Q: What surface does this 63-residue minibinder cover on its target, the chaperone NapD from Rhodobacterales?

Target sequence: MNICGCLIHVAPDQAEAAAQSMRGTPGVEVHAQAEDGRFVVVVEDTSDRLASEIIMDLHQIPGVISLTLTYHHFEDLAESTPHPDALSQTTSRRLTL

Starting binder: SPEIAEKIKTLEELFKELIELVKEMKKNGGKDPKIEERIQSVAKEILKEADELEKLMAKEANN

Predicted structure:
């Protein structure tokens, strides 16, 4: 699972519409907004889309001047404890496109 | 510039901390007021550091 930290700068007169688009996008959390149109955003994989694909969509939001990927974390999804009935078959990693 | 590089490193460390806090919040079922307060504090510090970085980059580009 990918988790990305992004600094997004939006033209101030389009910032509220952009904020609504970001908050409406699955996998996106907006954690702060400055009056100059900068946003602190965390993006993670969803069941349907990689964080990288979601970030490409965020860059297309009207008014986005720049998007900086500041930190990227990848985590293995194979964390389930094997169930006796499952016999350790549940330890596989999955990548959703 | 060493000053710009240091600011970039600070931003990366702050975003790393932000992501760790977001992961911790999710483990706690998404409701922990102390973690939420820290997330908001780290996110505000990121905005402050980004503003300072932009100003520093503009100054060096003009000199």
């Amino acid at each position: 699972m990918n988790i990305c930290g992004c600094l997004i700068h939006v033209a101030p007169d389009q910032a509220e519409a952009a904020a609504q688009s970001m908050r409406g996008t699955p996998g996106v959390e907006v954690h702060a907004q400055a009056e100059d149109g900068r946003f602190v955003v965390v993006v993670e994989d969803t069941s349907d889309r990689l964080a990288s694909e979601i970030i490409m969509d965020l860059h297309q939001i009207p008014g986005v001047i720049s998007l900086t990927l500041t930190y990227h974390h990848f985590e293995d999804l194979a964390e389930s404890t094997p169930h006796p009935d499952a016999l350790s078959q549940t330890t596989s990693r999955r990548l959703t496109l | 510039s060493p000053e710009i590089a240091e600011k970039i490193k600070t931003l990366e460390e702050l975003f790393k901390e932000l992501i760790e806090l977001v992961k911790e919040m999710k483990k706690n079922g998404g409701k922990d007021p102390k973690i939420e307060e820290r997330i908001q504090s780290v996110a505000k510090e990121i905005l402050k550091e980004a503003d300072e970085l932009e100003k520093l980059m503009a100054k060096e580009a003009n000199n």

A: Two binder helices lie across the target's beta strands, covering a hydrophobic patch that includes Ile3, Leu7, Val40 and Val42, with charged residues such as Arg38 and Glu44 at its edges. All structures and outcomes here come from computed models of the interface, and none is measured. Edited residues always belong to the binder, and their contact partners to the target.

Q: Ala43, Ile46 and Leu47 all touch target Val40, with Ala43 also on His31 and Leu47 on Ala32, Gln33, Ala34 and Arg38. Claim: the Ala43Tyr, Ile46Val, Leu47Met variant binds better than the starting baseline. Agree or disagree?

A: Disagree; it is predicted to bind far worse. No reliable pose emerges, so contacts cannot explain why, though tyrosine may be too bulky for the alanine's space.

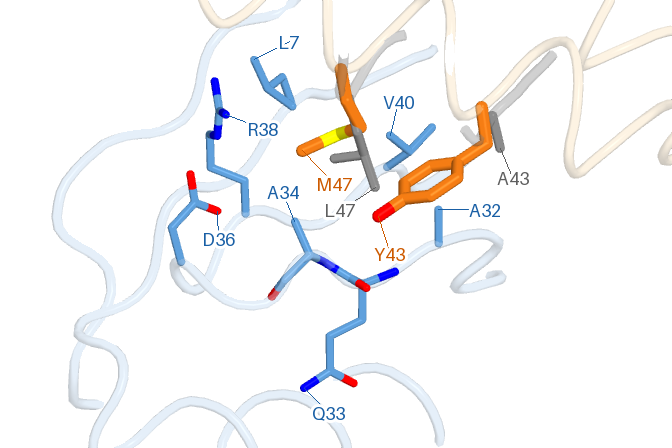
Leu47Met and Ala43Tyr near target Ala32, Arg38 and Val40, with old side chains gray, new ones orange and target residues blue. Each close-up shows one of several predicted models, with close polar atoms joined by dashes; some don't hold up in repeat predictions, and the text doesn't count them.

Q: Phe15 covers target Gly5, Cys6, Leu7, Val40 and Thr70; Ile19 meets Ile3, Cys4 and Tyr71; Ala50 touches Leu7. What's the likely effect of Phe15Val, Ile19Tyr and Ala50Val?

A: A large predicted loss in binding. The binder cannot be placed with confidence, so crowding by Tyr19 is only a guess.

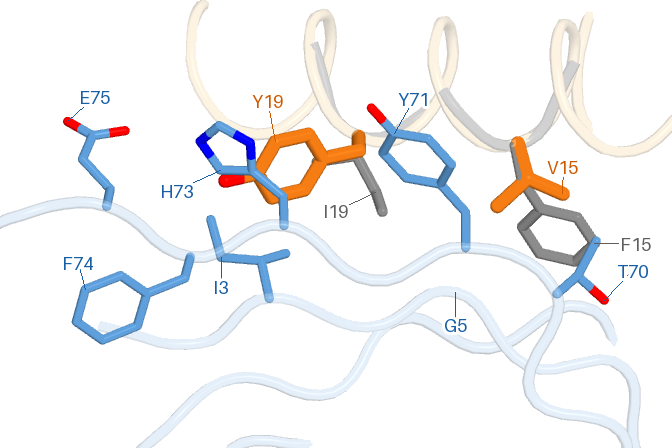
Phe15Val and Ile19Tyr, laid onto the earlier pose, near target Ile3, Gly5 and Tyr71.

Q: Lys23 rests on target Ile3, hydrogen-bonds to His73 and pairs with Glu75, while binder Glu36 has no lasting partner. Where does a variant with Lys23Ile, Glu36Ala and, at the broadly packed ring, Phe15Ser stand?

A: About level with the baseline in predicted binding, so it is not kept. Ser15 touches only Thr70, forming a hydrogen bond, and Ile23 packs against Ile3 and His73 without the polar links. New contacts from binder Ile19 to His73 and binder Val22 to Val42 may help offset the missing ring.

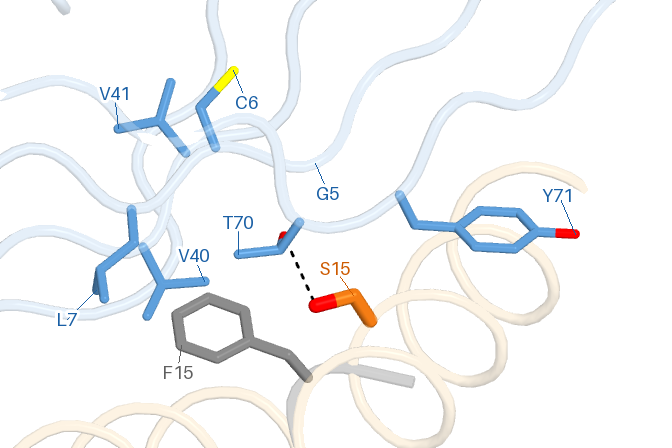
Phe15Ser beside target Gly5, Leu7, Val40 and Thr70.

Q: Ile39 lies on target His31, Ala50 on Leu7, and Asp51 near the like-charged Asp36. Could Ile39Glu, Ala50Ser and Asp51Ala weaken the interaction?

A: Unlikely; modelled binding stays similar, and the baseline stands. Ser50 still meets Leu7, while Glu39 only grazes His31 and Ala51 grazes Arg38. Less repulsion may balance less packing.

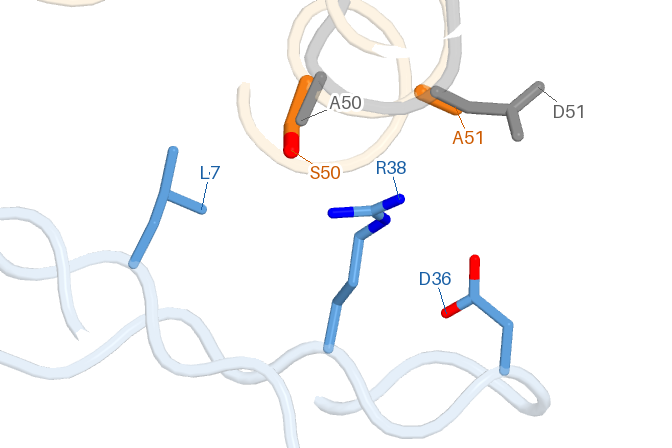
Ala50Ser and Asp51Ala with target Leu7, Asp36 and Arg38.

Q: Lys16 leans on target Tyr71, Lys26 pairs with Glu44, and Ala43 faces His31 and Val40. By your best estimate, do Lys16Ile, Lys26Arg and Ala43Leu strengthen, weaken or preserve binding?

A: They weaken it, by this prediction. Ile16 keeps Tyr71, Arg26 adds a salt bridge to Glu29, and Leu43 adds Ala32. However, binder Leu18 loses His31 and Val42, and binder Ile19 loses Cys4, suggesting that the larger Leu43 props the binder away from the strands.

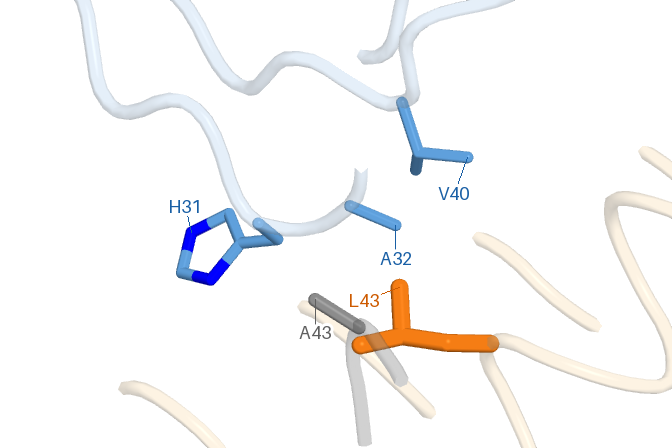
Ala43Leu against target His31, Ala32 and Val40.

Q: Ile19 sits by target Ile3, Cys4 and Tyr71, Lys26 bridges to Glu44, and Glu54 bridges to Arg38 near Asp36. Briefly, what is the expected effect of Ile19Met, Lys26Tyr and Glu54Asp?

A: They are expected to diminish binding greatly. Met19 extends to Gly5 and Val42, and Asp54 retains the Arg38 bridge, but Tyr26 only brushes Met1 and Glu44. Losing that charge pair may outweigh the added packing.

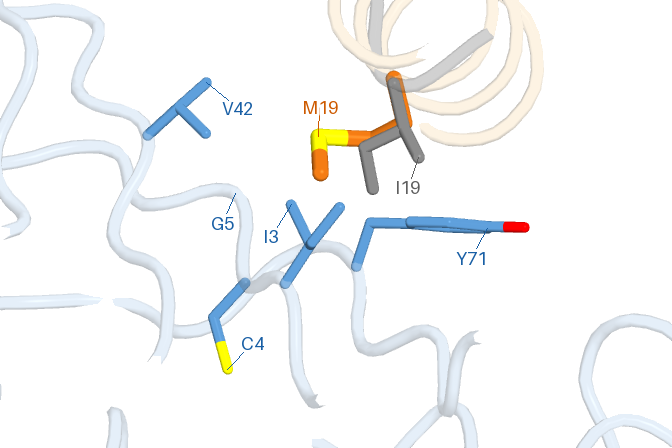
Ile19Met near target Ile3, Gly5, Val42 and Tyr71, with the old binder laid onto the new pose.

Q: Glu12 skims target Thr70 and Tyr71, Ile19 meets Ile3, Cys4 and Tyr71, and Lys23 engages Ile3, His73 and Glu75. Claim: Glu12His, Ile19Val and Lys23Ile make a better binder. Agree or disagree?

A: Agree, it is predicted to bind better, and becomes the baseline. His12 settles against Thr70 and Tyr71, Val19 trades Cys4 for His73, Ile23 lies on Ile3 and His73, and binder Val22 gains Val42. Uncharged side chains plausibly fit this patch more snugly, though no single edit can take the credit.

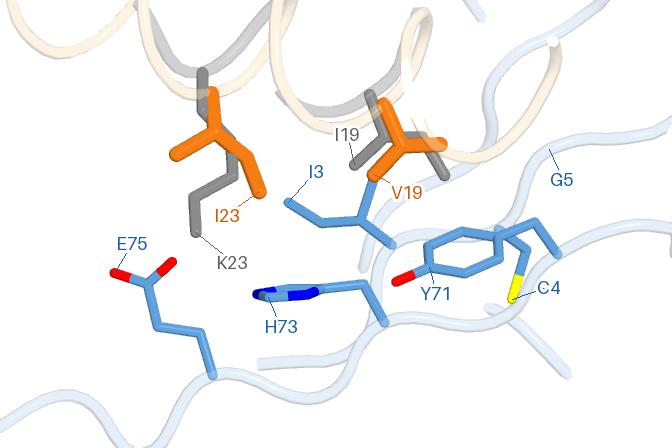
Ile19Val and Lys23Ile with target Ile3, Tyr71 and His73.

Q: Lys26 now pairs with target Glu29 and Glu44, Leu47 nestles between Ala32 and Val40, and Glu54 pairs with Arg38. What's the likely effect of Lys26Phe, Leu47Phe and Glu54Val?

A: A large loss in computed binding. Phe47 adds target Leu7 and Phe39, but Phe26 and Val54 hold no steady contact. New salt bridges from binder Lys27 to Glu75 and binder Asp51 to Arg38 apparently cannot replace the lost ones.

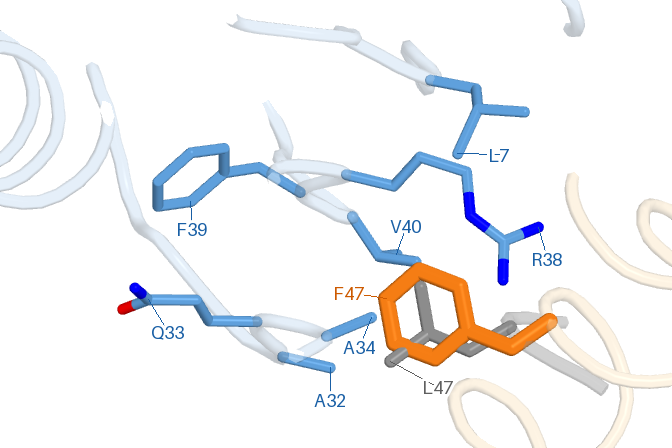
Leu47Phe among target Leu7, Ala32, Arg38, Phe39 and Val40.

Q: Leu11 grazes target Thr70, Glu20 has no regular partner, and Lys26 bridges Glu29 and Glu44. Where does the Leu11Ile, Glu20His, Lys26Arg variant stand?

A: Ahead in predicted binding, so all three edits join the baseline. Ile11 still grazes Thr70, His20 lightly meets Tyr71 and His73, and Arg26 keeps both bridges. Binder Val22 gains Ile3, while binder Leu18 and Ala50 loosen from His31 and Leu7, respectively. Arginine's broad charged group may span two glutamates better, but the contacts do not clearly explain the gain.

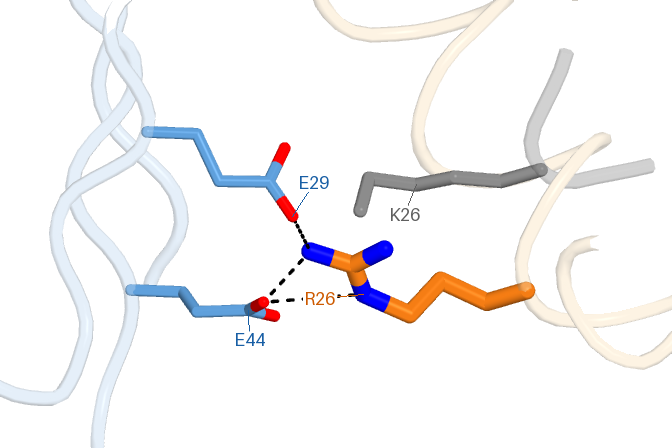
Lys26Arg with target Glu29 and Glu44.

Q: His12 rests on target Tyr71, Leu18 on Val42, and Leu47 in its niche by Ala32 and Val40. Could His12Met, Leu18Thr and Leu47Asp weaken the interaction?

A: Yes, the prediction is far weaker. Met12 and Thr18 make only glancing contact, and Asp47 gives up the leucine's packing for a salt bridge to Arg38. A charge pair seems a poor substitute for this much nonpolar contact.

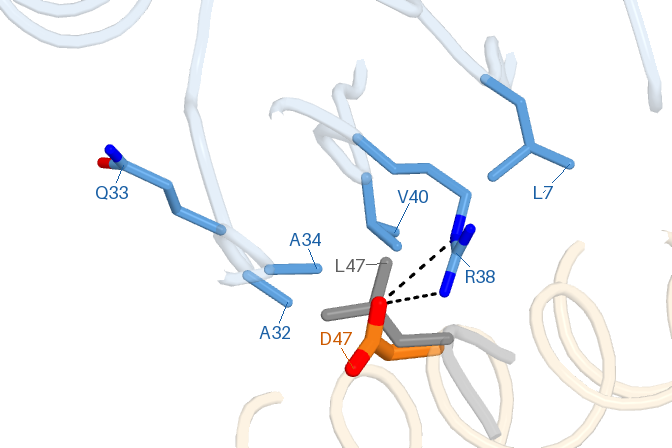
Leu47Asp near target Ala32, Ala34, Arg38 and Val40.

Q: Ala43 touches target His31 and Val40, Ala50 skims Leu7 and Arg38, and Glu54 pairs with Arg38. Would you estimate that Ala43Gln, Ala50Glu and Glu54Arg strengthen, weaken or preserve binding?

A: They weaken it sharply, as modelled. Gln43 hydrogen-bonds to the His31 backbone but leaves Val40, Glu50 takes over the Arg38 bridge, and Arg54 hardly reaches that residue. Binder Ile39 also loses His31. Crowding at 43 and a positive charge near target Arg38 could both contribute.

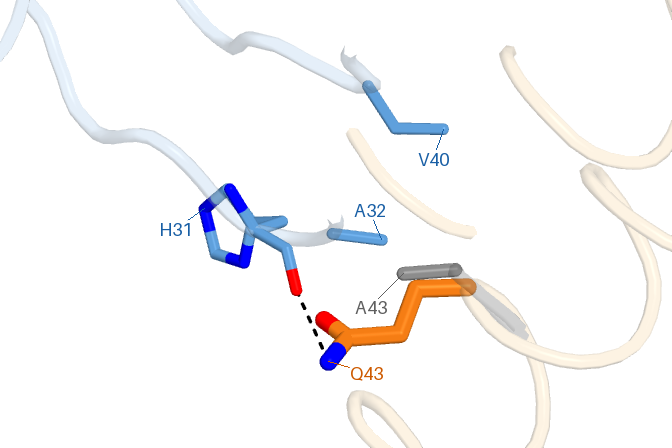
Ala43Gln beside target His31, Ala32 and Val40.

Q: Arg26 bridges target Glu29 and Glu44, Ala50 brushes Leu7 and Arg38, and Glu54 bridges to Arg38. In short, what is expected of Arg26Tyr, Ala50Gly and Glu54Pro?

A: Binding is expected to fall steeply. Tyr26 and Pro54 find no lasting partners, so the salt bridges at both positions vanish. Glycine and proline may also destabilize the second helix.

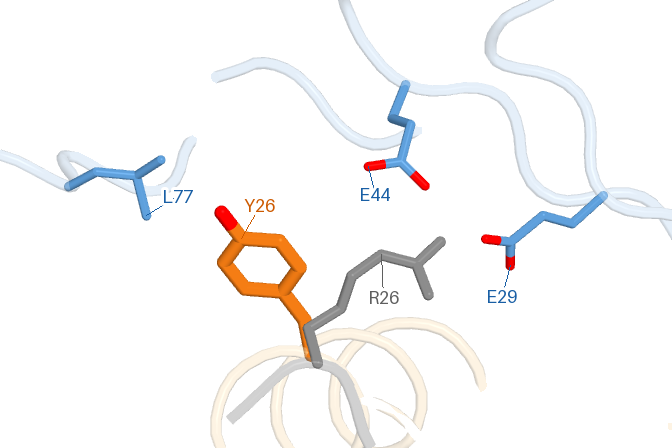
Arg26Tyr with target Glu29, Glu44 and Leu77.

Q: Val19 contacts target Ile3, Tyr71 and His73, Arg26 the two glutamates, and Ala43 His31 and Val40. Claim: Val19Met, Arg26Pro and Ala43Leu beat the baseline. Agree or disagree?

A: Disagree; predicted binding is far worse, with no trustworthy pose to read contacts from. Proline removes the positive charge and may distort the first helix, while the other edits may overfill their sites.

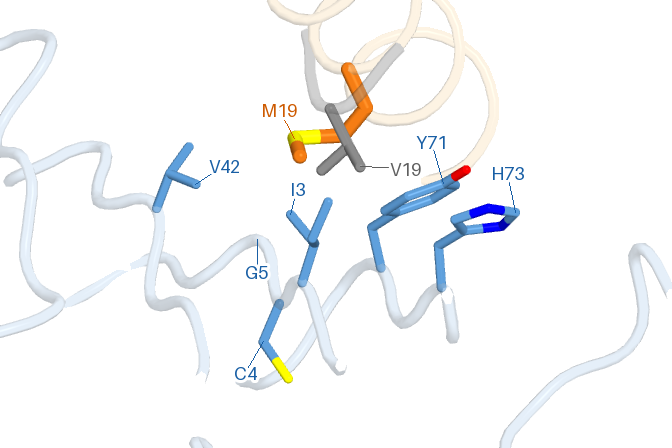
Val19Met near target Ile3, Val42, Tyr71 and His73.

Q: His12 lies on target Tyr71, Phe15 spreads from Leu7 to Thr70, and Ile39 meets His31. What's the likely effect of His12Leu, Phe15Met and Ile39Ser?

A: A loss in predicted binding. Leu12 shifts to Thr70 and Arg94, Met15 exchanges Leu7 for Tyr71, and Ser39 scarcely reaches His31. Binder Val19 loses His73 and binder Val22 loses Ile3, so looser packing along the first helix may be responsible.

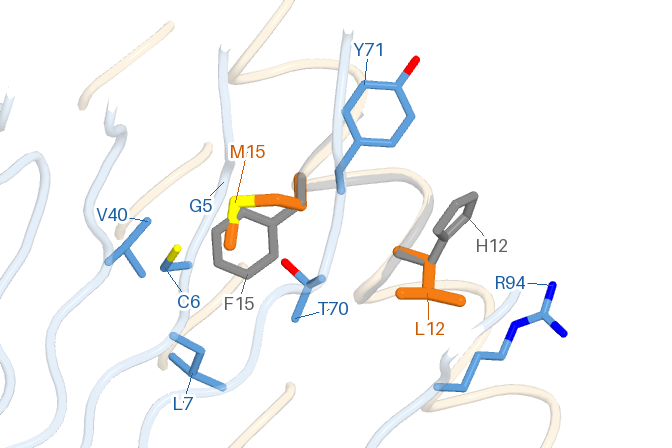
Phe15Met and His12Leu with target Leu7, Thr70, Tyr71 and Arg94.

Q: Ile8 has no stable contact, Val22 sits on target Ile3 and Val42, and Glu54 pairs with Arg38. Where does the Ile8Val, Val22Met, Glu54Tyr variant stand?

A: Far behind the baseline in computed binding. Met22 swaps Ile3 for His31, Tyr54 lies against Arg38 without a salt bridge, and binder Arg26 loses Glu29. Disrupted charge pairing on both helices is a plausible cause.

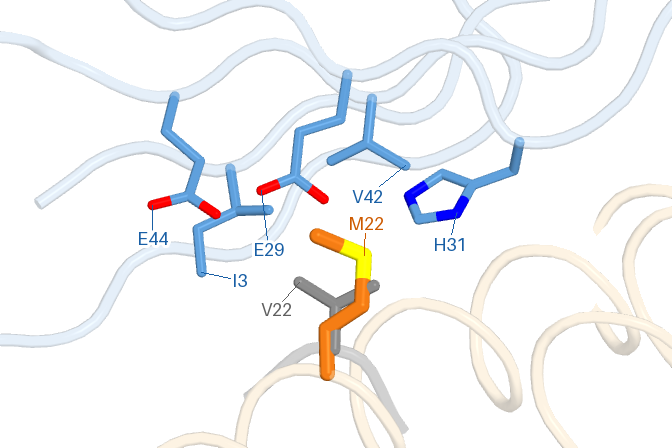
Val22Met among target Ile3, Glu29, His31 and Val42.

Q: Ile8 lacks a steady partner, Arg26 bridges target Glu29 and Glu44, and Ile46 touches Val40. Could Ile8Gln, Arg26Lys and Ile46Trp weaken the interaction?

A: Yes, it is predicted to be much weaker. Gln8 stays unengaged, Lys26 keeps both bridges, and Trp46 reaches Leu7 as well as Val40. Binder Phe15, Val19 and Val22 lose Leu7, His73 and Ile3, respectively. Since lysine serves in earlier baselines, the likelier cause is tryptophan displacing the first helix.

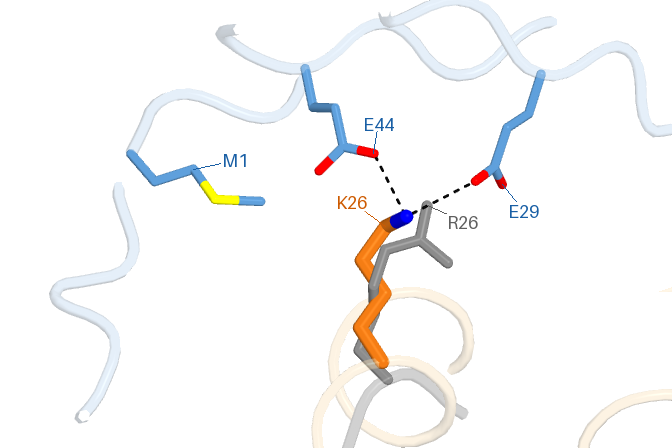
Arg26Lys with target Met1, Glu29 and Glu44.

Q: His12 meets target Tyr71, Val19 meets Ile3, Tyr71 and His73, and Arg26 pairs with Glu29 and Glu44. What is your best estimate for His12Ser, Val19Arg and Arg26Glu: stronger, weaker or preserved binding?

A: Far weaker, by this prediction. Ser12 hydrogen-bonds to the Thr70 backbone and Arg19 pairs with Glu75, but Glu26 sits near the like-charged Glu29, and binder Leu18 and Val22 both leave Val42. Repulsion and lost packing probably outweigh the new polar links.

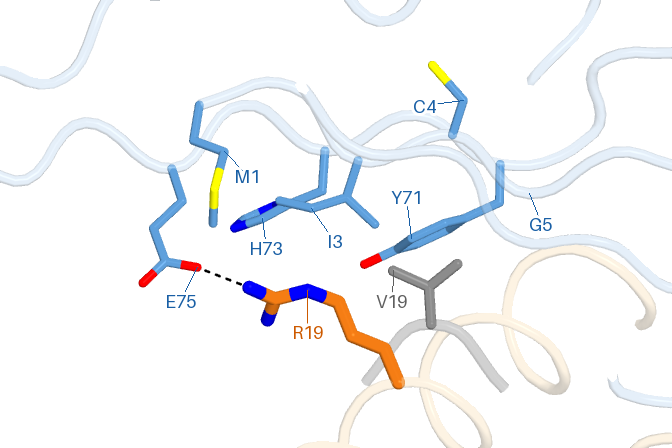
Val19Arg near target Ile3, Tyr71, His73 and Glu75.

Q: Which design is best overall?

A: The one carrying Leu11Ile, Glu12His, Ile19Val, Glu20His, Lys23Ile and Lys26Arg. Its modelled interface is confident, and it is predicted to bind far better than the start.

Final binder: SPEIAEKIKTIHELFKELVHLVIEMRKNGGKDPKIEERIQSVAKEILKEADELEKLMAKEANN

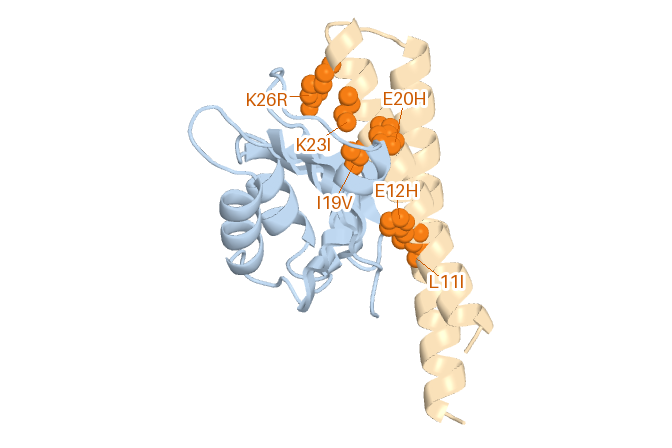
The final complex, with the target pale blue, the binder pale orange and side chains that differ from the start as orange spheres.

Q: What does this target want from a binder?

A: The predictions favor compact hydrophobic packing flanked by complementary charges. On the binder's first helix, that means Val19, Val22 and Ile23 around target Ile3, Leu18 on Val42, and His12 on Tyr71. Binder Phe15 covers much of the strand surface, although serine is tolerated in one combination. On the second helix, they favor a small Ala43 and aliphatic Ile46 and Leu47 around target Val40.

At the edges, they favor a positive residue at binder position 26, facing target Glu29 and Glu44, and glutamate at 54, facing target Arg38. Every variant that abandons either is predicted to bind far worse, even the one with aspartate at 54, though it also loses the charge at 26.

The predictions disfavor bulk at binder positions 19, 22, 43 and 46, charge at 47, and proline within the helices. Extra contacts often fail to help when neighboring ones are lost. Because the edits come in groups, each single-position preference remains an inference.